# Side-chain replacements in a minibinder against a PadR regulator

A tyrosine on one of the target's helices lay at the heart of this binding site, near two helix ends with accessible backbone. The target was a bacterial protein, the transcription regulator PadR N-terminal domain-containing protein, and its partner was a 74-residue minibinder. All structures and binding effects here were computed, not measured.

Target sequence: MTQSISDLEVLALAALLRLGEDAYGIAIRDDIAARTGRDVSIGSLYKALQRLEDRGLVDAWIGEPTSVRGGRAKKHFRVLPAGKEALEASLRSLQNMVDGLGLDWKAS

Starting binder: SLSKEEKKEILRRAKRRLERIFRRLKREGDPAYEGLIEEIEVLIAELEDVINADSYDADDVIEQAEAFFKYLDQ

Computed backbone of the complex, before any changes:
Amino acid sequence: MTQSISDLEVLALAALLRLGEDAYGIAIRDDIAARTGRDVSIGSLYKALQRLEDRGLVDAWIGEPTSVRGGRAKKHFRVLPAGKEALEASLRSLQNMVDGLGLDWKAS
Amino acid sequence: SLSKEEKKEILRRAKRRLERIFRRLKREGDPAYEGLIEEIEVLIAELEDVINADSYDADDVIEQAEAFFKYLDQ
């Protein structure tokens, strides 16, 4: 029960897993929009990230400057093992709830 | 508990604080902060819309701003 997460938190975790350690607020928002068409505000995204961090599901850190174009430290987020487990549990719960309803939602 | 007008003033103060940081970073011109500058600009616009709309859940937006400042101040 302590692993229940919101819809936005599910999307943020998935975006972080896709983007890797270079993930930051605007990149996460853009990934969500590209993948789902959903327009998420930057403020709401940072609130979701804070809640995930407070529960030990993600980790926030200032990244090392990159050698590419002289980049400086950026605020980065990464998914912790508990965060991946929470994402999987959330998806399983949704699958269990919709199972047997005859929905056609896996079309490509 | 805070009144609607008190919450709105908190949002205006948050917006003004972001505007000061935005102007400072723009003046400094460090390419390393380009991503942060863009995020601050977007958040300023989001706060402005909420303040002008007068119908949003002010508590939720205050929490959003506080979360952003947590990461900005680190």
């Amino acid at each position: 029960m302590t692993q229940s997460i919101s819809d936005l938190e599910v999307l943020a975790l998935a975006a972080l897993l896709r983007l890797g350690e270079d993930a930051y607020g605007i990149a996460i928002r853009d990934d969500i929009a590209a993948r789902t068409g959903r327009d998420v505000s930057i403020g709401s995204l940072y609130k979701a990230l804070q809640r995930l961090e407070d529960r030990g599901l993600v980790d926030a850190w200032i990244g090392e400057p990159t050698s590419v174009r002289g980049g400086r430290a950026k605020k980065h987020f990464r998914v912790l093992p508990a965060g991946k487990e929470a994402l999987e549990a959330s998806l399983r719960s949704l699958q269990n709830m919709v199972d047997g309803l005859g929905l056609d939602w896996k079309a490509s | 508990s805070l009144s609607k007008e008190e919450k709105k003033e908190i949002l205006r103060r948050a917006k003004r604080r972001l505007e000061r940081i935005f102007r400072r970073l723009k003046r400094e011109g460090d390419p390393a902060y380009e991503g942060l500058i863009e995020e601050i600009e977007v958040l300023i616009a989001e706060l402005e819309d909420v303040i002008n709309a007068d119908s949003y859940d002010a508590d939720d937006v205050i929490e959003q701003a506080e979360a952003f400042f947590k990461y900005l101040d680190q």

The binder's second helix faced target G25, I26 and S41 to G43, while its third ran along target K47, Q50, E53 and D54. Both touched the central tyrosine, target Y46. Each variant was made from and compared with the reference, meaning the best design up to that point.

## F to L at position 68

Binder F68, in the third helix, rested against target Y46. With leucine there, the variant was predicted to bind far more weakly than the start. No reliable complex emerged, perhaps because leucine could not supply the broad aromatic surface that had met the tyrosine.

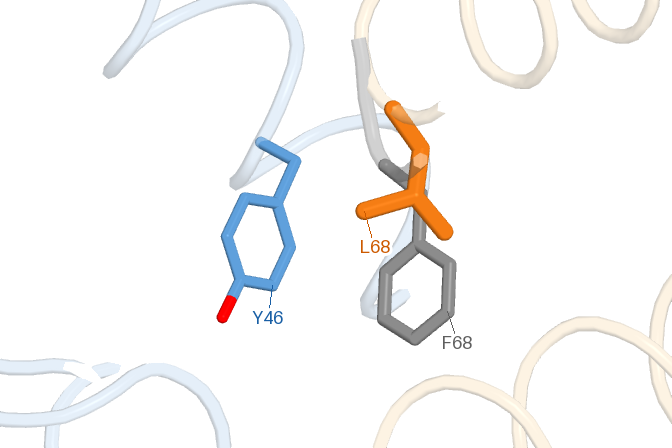
F to L at position 68 beside target Y46, with the old side chain gray, the new one orange and target residues blue. Throughout, dashed lines are the polar contacts of just the one model drawn; the discussion ignores those that don't recur across predictions.

## E to D at position 39

Binder E39, in the second helix, hydrogen-bonded to target Y46 and the backbone of G25 and I26, and also lay against I26 and Y46. The shorter aspartate gave tighter predicted binding, and this variant became the reference.

D39 kept those hydrogen bonds and packed against target G25 and Y46. Binder Y33 now reached target I62, and binder V42 took over from E38 against target I26. Binder A67 lost touch with target Y46, and binder K70 lost its salt bridge to target E53. A carboxylate suits the free backbone NH groups at the start of a helix, and the shorter one may have let the binder sit closer.

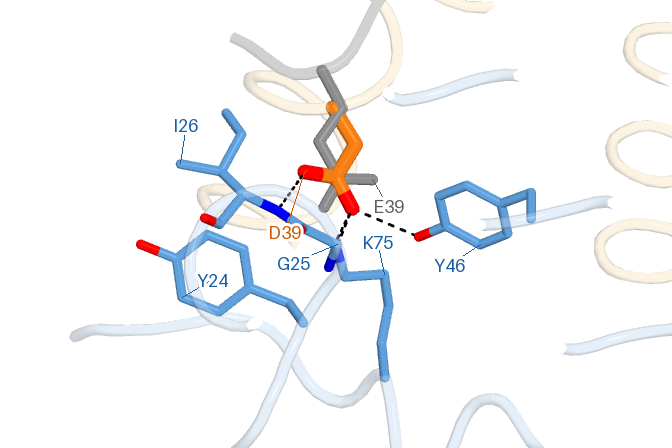
E to D at position 39 among target Y24, G25, I26, Y46 and K75.

## Q to L at position 64

Binder Q64, in the third helix, lay across target G43, S44 and K47. This replacement made predicted binding much weaker, and the binder could not be placed with confidence. Glutamine had hydrogen-bonded to the backbone of target S44 in the starting design, suggesting a polar spot ill suited to leucine.

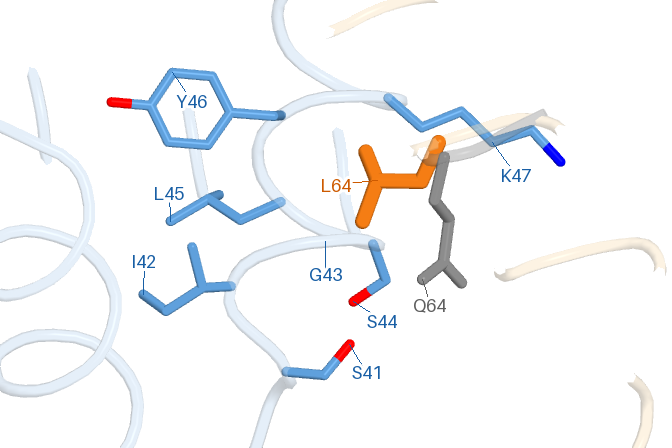
Q to L at position 64, overlaid on the reference pose, with target S41 through K47.

## D to W at position 39

Binder D39 held target Y46 and the backbone of G25 and I26. The tryptophan variant was predicted to bind far more weakly and had no dependable docking arrangement. The indole could not accept the backbone hydrogen bonds and was probably too bulky as well.

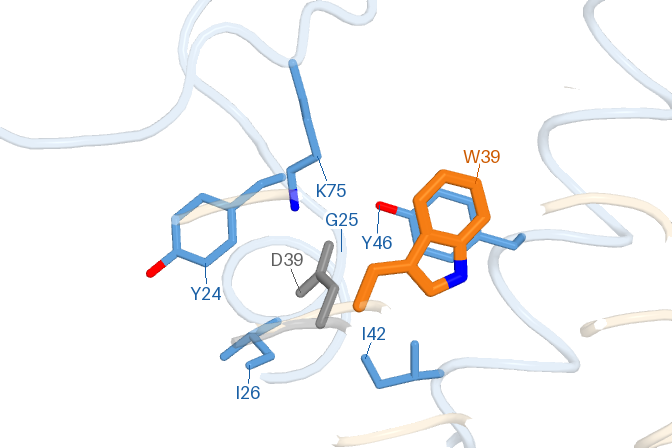
D to W at position 39, overlaid on the reference pose, near target G25, I26 and Y46.

## D to K at position 39 and Y to Q at position 71

Binder D39 bonded to the target backbone, while binder Y71, late in the third helix, touched target Y46, A60, I62 and F77. Together the replacements greatly weakened predicted binding and left the pose uncertain. Lysine would be a poor partner for backbone NH groups, and glutamine offers little nonpolar surface, but their effects were not separated.

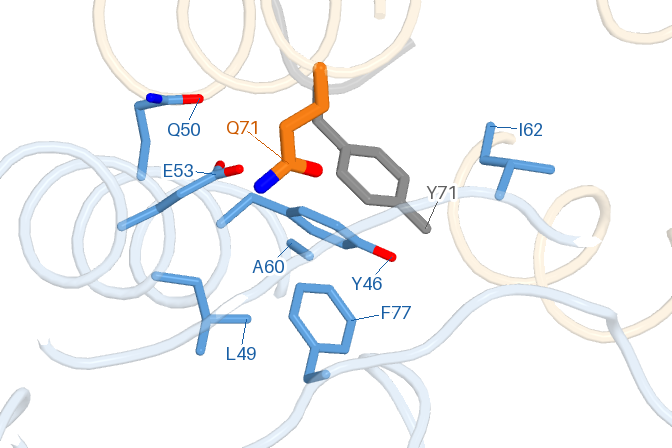
Y to Q at position 71, overlaid on the reference pose, near target Y46, A60, I62 and F77.

## Y to E at position 71

The ring of binder Y71 covered the largely hydrophobic patch of target Y46, A60, I62 and F77. With glutamate as the only replacement, the design was predicted to bind much more weakly. No convincing complex formed, plausibly because a charge had displaced the ring on that patch, close to the acidic target E53.

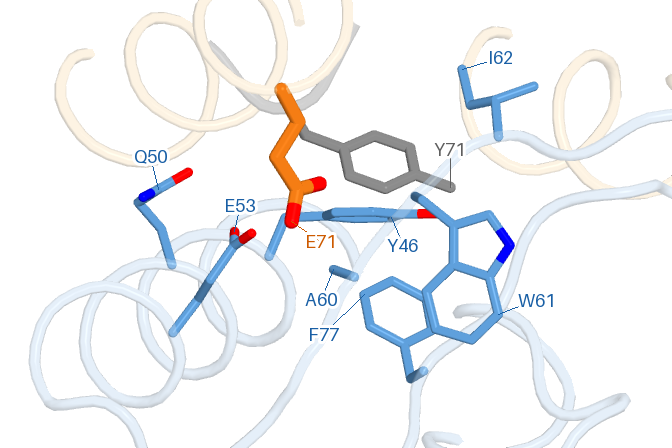
Y to E at position 71, overlaid on the reference pose, near target Y46, E53, A60, I62 and F77.

## E to R at position 46

Binder E46, in the second helix, touched target S41 and I42 and hydrogen-bonded to the backbone of I42 and G43. Predicted binding was far weaker with arginine, and the binder's placement was unresolved. The glutamate appeared to cap the start of this target helix, a job that a positively charged hydrogen-bond donor could not do.

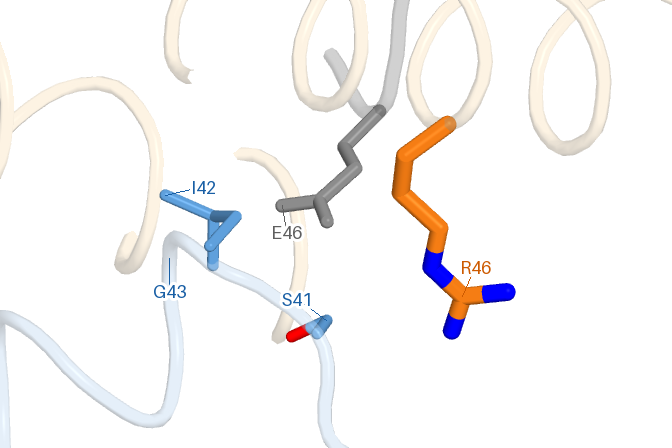
E to R at position 46 beside target S41, I42 and G43.

## P to V at position 31 and L to R at position 36

In the binder's second helix, P31 had no lasting target contact and L36 leaned on target K75. The double variant was predicted to bind far more weakly and gave no trustworthy pose. Arginine may have repelled K75, or losing proline may have altered the start of the binder helix.

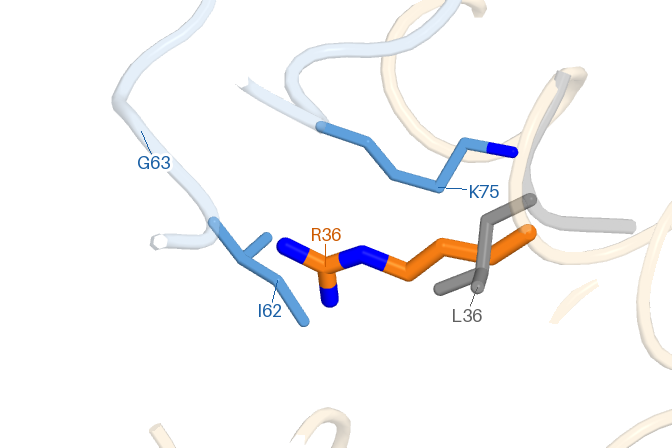
L to R at position 36, overlaid on the reference pose, with target I62, G63 and K75.

## Q to A at position 64 and Y to H at position 71

Binder Q64 spanned target G43, S44 and K47, and binder Y71 occupied the hydrophobic patch. This pair led to much weaker predicted binding.

Binder A64 reached only target G43, while binder H71 traded the ring's packing for a hydrogen bond to target E53. Binder E38 and L43 picked up contacts, but binder V42 left target I26 and binder A67 left target K47. Reduced packing at either replaced position could have caused the drop.

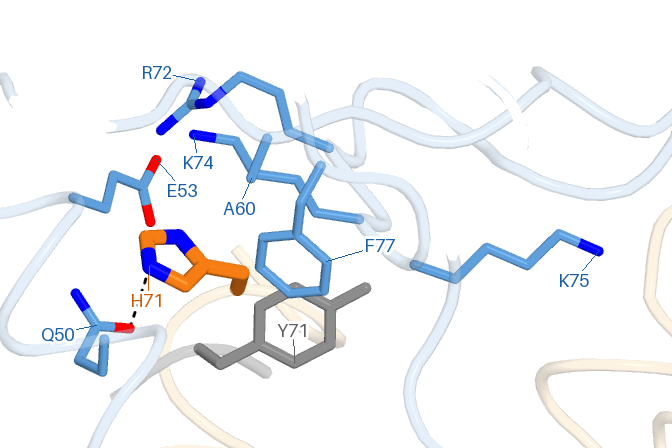
Y to H at position 71 near target Q50, E53, A60, K75 and F77.

## L to E at position 72

Binder L72, near the end of the third helix, only grazed target I62. The glutamate variant was predicted to bind more weakly. E72 made no persistent target contact, and so small a change in contacts did not clearly explain the result.

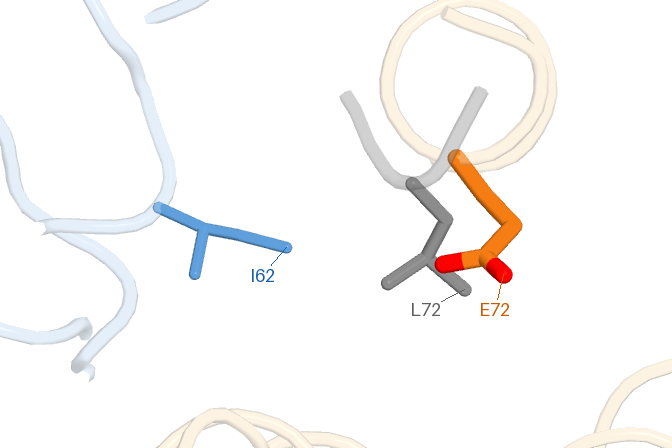
L to E at position 72 beside target I62.

## E to K at position 46

Binder E46 accepted hydrogen bonds from the backbone of target I42 and G43. With lysine, the design was predicted to bind far more weakly.

K46 lost steady contact and the binder shifted. Its A32 backbone bonded to target Y24 and its D39 met target I42, while its Y33, V42 and A67 lost contact with target I62, I26 and Q50, respectively. As with arginine, the likely problem was a positive group where the target backbone needed an acceptor.

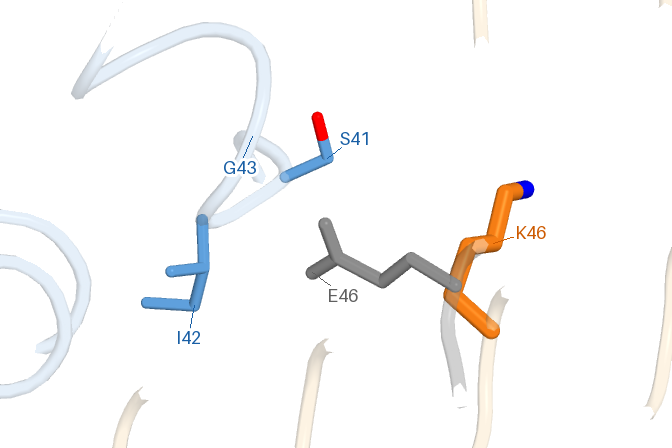
E to K at position 46 with target S41, I42 and G43.

## Q to M at position 64

Binder Q64 sat against target G43, S44 and K47. Methionine, though similar in length, made predicted binding much weaker. It still touched G43 and S44 but missed K47, and binder D39 gained a contact with target I42. Alongside the leucine result, this suggested that the polar amide mattered beyond its size.

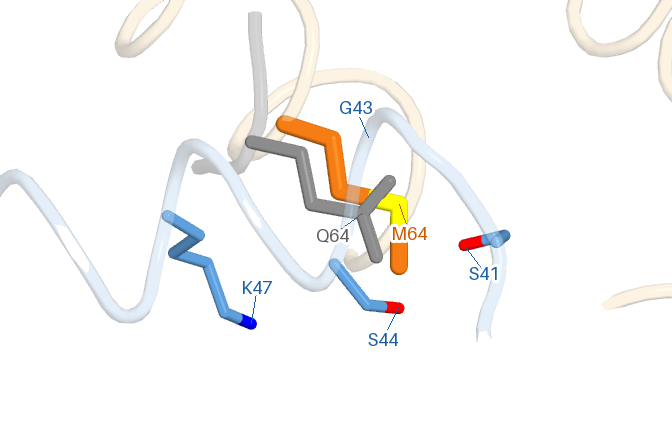
Q to M at position 64 with target S41, G43, S44 and K47.

## L to F at position 43 and Y to F at position 71

Binder L43, in the second helix, brushed target I42 and G43, and binder Y71 contacted target Y46, A60, I62 and F77. This variant was predicted to bind more tightly, so both replacements joined D39 in the reference.

Binder F43 settled against target G43, where the absence of a side chain leaves room for a ring. Binder F71 kept target Y46, A60 and F77, left I62, and added L49, Q50 and E53. Hydrogen bonds also appeared from binder E38 to target Y24 and from binder Q64 to target S44. Fuller packing probably helped, although neither replacement was tested alone.

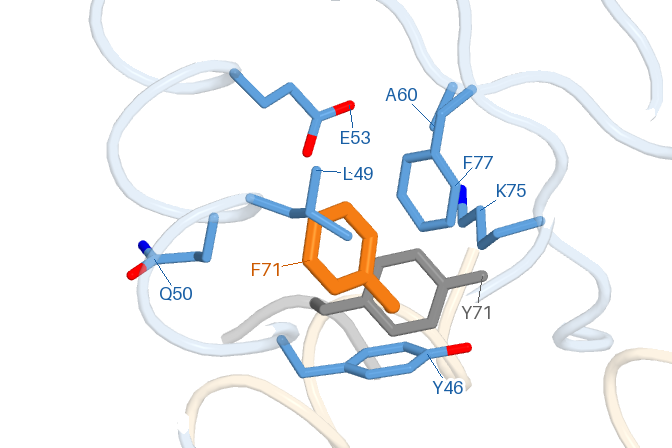
Y to F at position 71 among target Y46, L49, Q50, E53, A60 and F77.

## A to Y at position 32 and D to Y at position 39

Binder A32, early in the second helix, scarcely reached target H76, whereas binder D39 bonded to target G25, I26 and Y46. Predicted binding became far weaker, with no well-defined complex. The echo of the tryptophan variant pointed to position 39, though binder Y32 may have contributed.

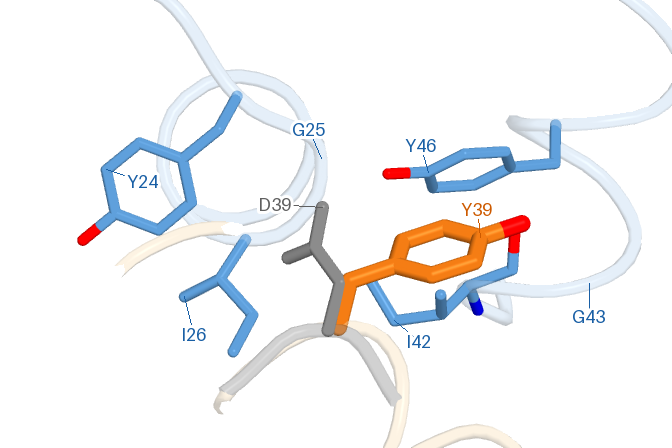
D to Y at position 39, overlaid on the reference pose, near target G25, I26, I42 and Y46.

## Y to Q at position 33 and F to M at position 71

Binder Y33 lightly touched target I62 and A73, and binder F71 filled the patch between target Y46 and F77. Predicted binding was about the same, and the reference stayed.

Binder Q33 skimmed target G63 and E64. Binder M71 retained target Y46, L49, Q50 and F77, and the binder's A32 backbone replaced its E38 in bonding to target Y24. A flexible hydrophobic chain apparently could stand in for the ring, at least in this pairing.

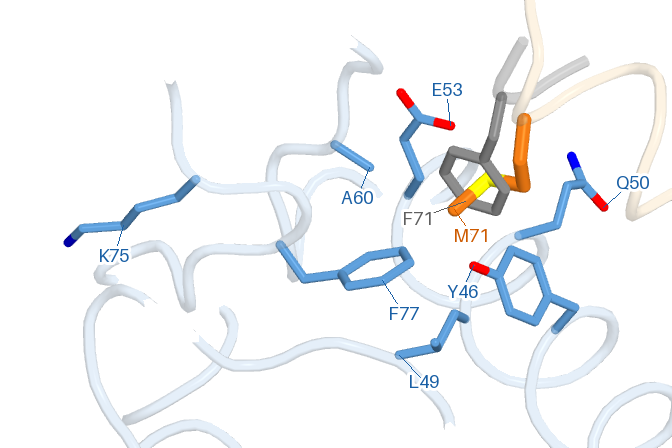
F to M at position 71 among target Y46, L49, Q50 and F77.

## E to M at position 38 and V to M at position 42

In the second helix, binder E38 hydrogen-bonded to target Y24, and binder V42 touched target I26 and I42. The variant was predicted to bind about as tightly as the reference and was not carried forward.

Binder M38 covered target I26, and binder M42 covered target I42. Binder F71 exchanged target L49, Q50 and E53 for W61 and I62. The gains and losses may simply have balanced.

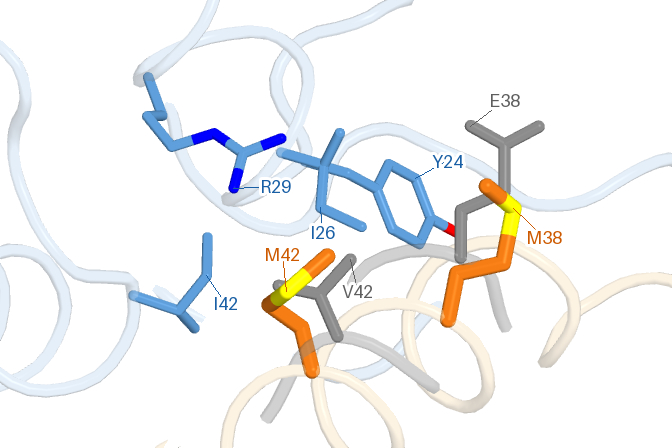
V to M at position 42 and E to M at position 38, with target Y24, I26, R29 and I42.

## D to N at position 30

Binder D30 lay in a loop without regular target contact. Asparagine left predicted binding essentially unchanged, so the reference was kept. N30 also stayed clear of the target, which probably explained why its charge mattered little, although binder F71 lost its contact with target E53.

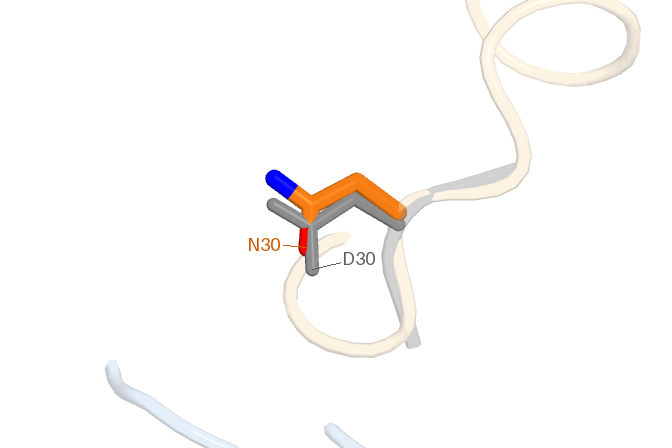
D to N at position 30, with the old binder overlaid on the new pose and no target residue near enough to draw.

## The best design and what the target wanted

The best design carried E to D at position 39, L to F at position 43 and Y to F at position 71. It had a confidently modelled interface and was predicted to bind far more tightly than the start.

Final binder: SLSKEEKKEILRRAKRRLERIFRRLKREGDPAYEGLIEDIEVFIAELEDVINADSYDADDVIEQAEAFFKFLDQ

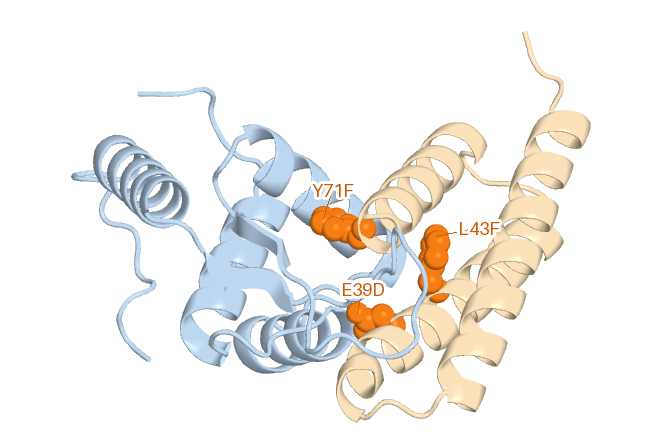
The whole final complex, with the target pale blue, the binder pale orange and side chains that differ from the start as orange spheres.

The predictions favored carboxylates at binder positions 39 and 46, facing the target backbone at G25 and I26 and at I42 and G43, with aspartate preferred at 39. They also favored glutamine at binder position 64 beside target S44, phenylalanine at 68 against target Y46, and a sizeable hydrophobic side chain at 71. Phenylalanine there did well together with phenylalanine at binder position 43.

Binder D60 and E63 formed salt bridges with target K47, as binder K70 did with target D54, but these were never varied. Binder positions 30, 33, 38 and 42 tolerated the replacements tried.

The predictions argued against positive charge at binder position 46, bulky rings at 39, nonpolar replacements at 64, leucine at 68, and glutamate at 71 or 72. Lysine at 39 and arginine at 36 also looked unfavorable, though each was tried only alongside another replacement.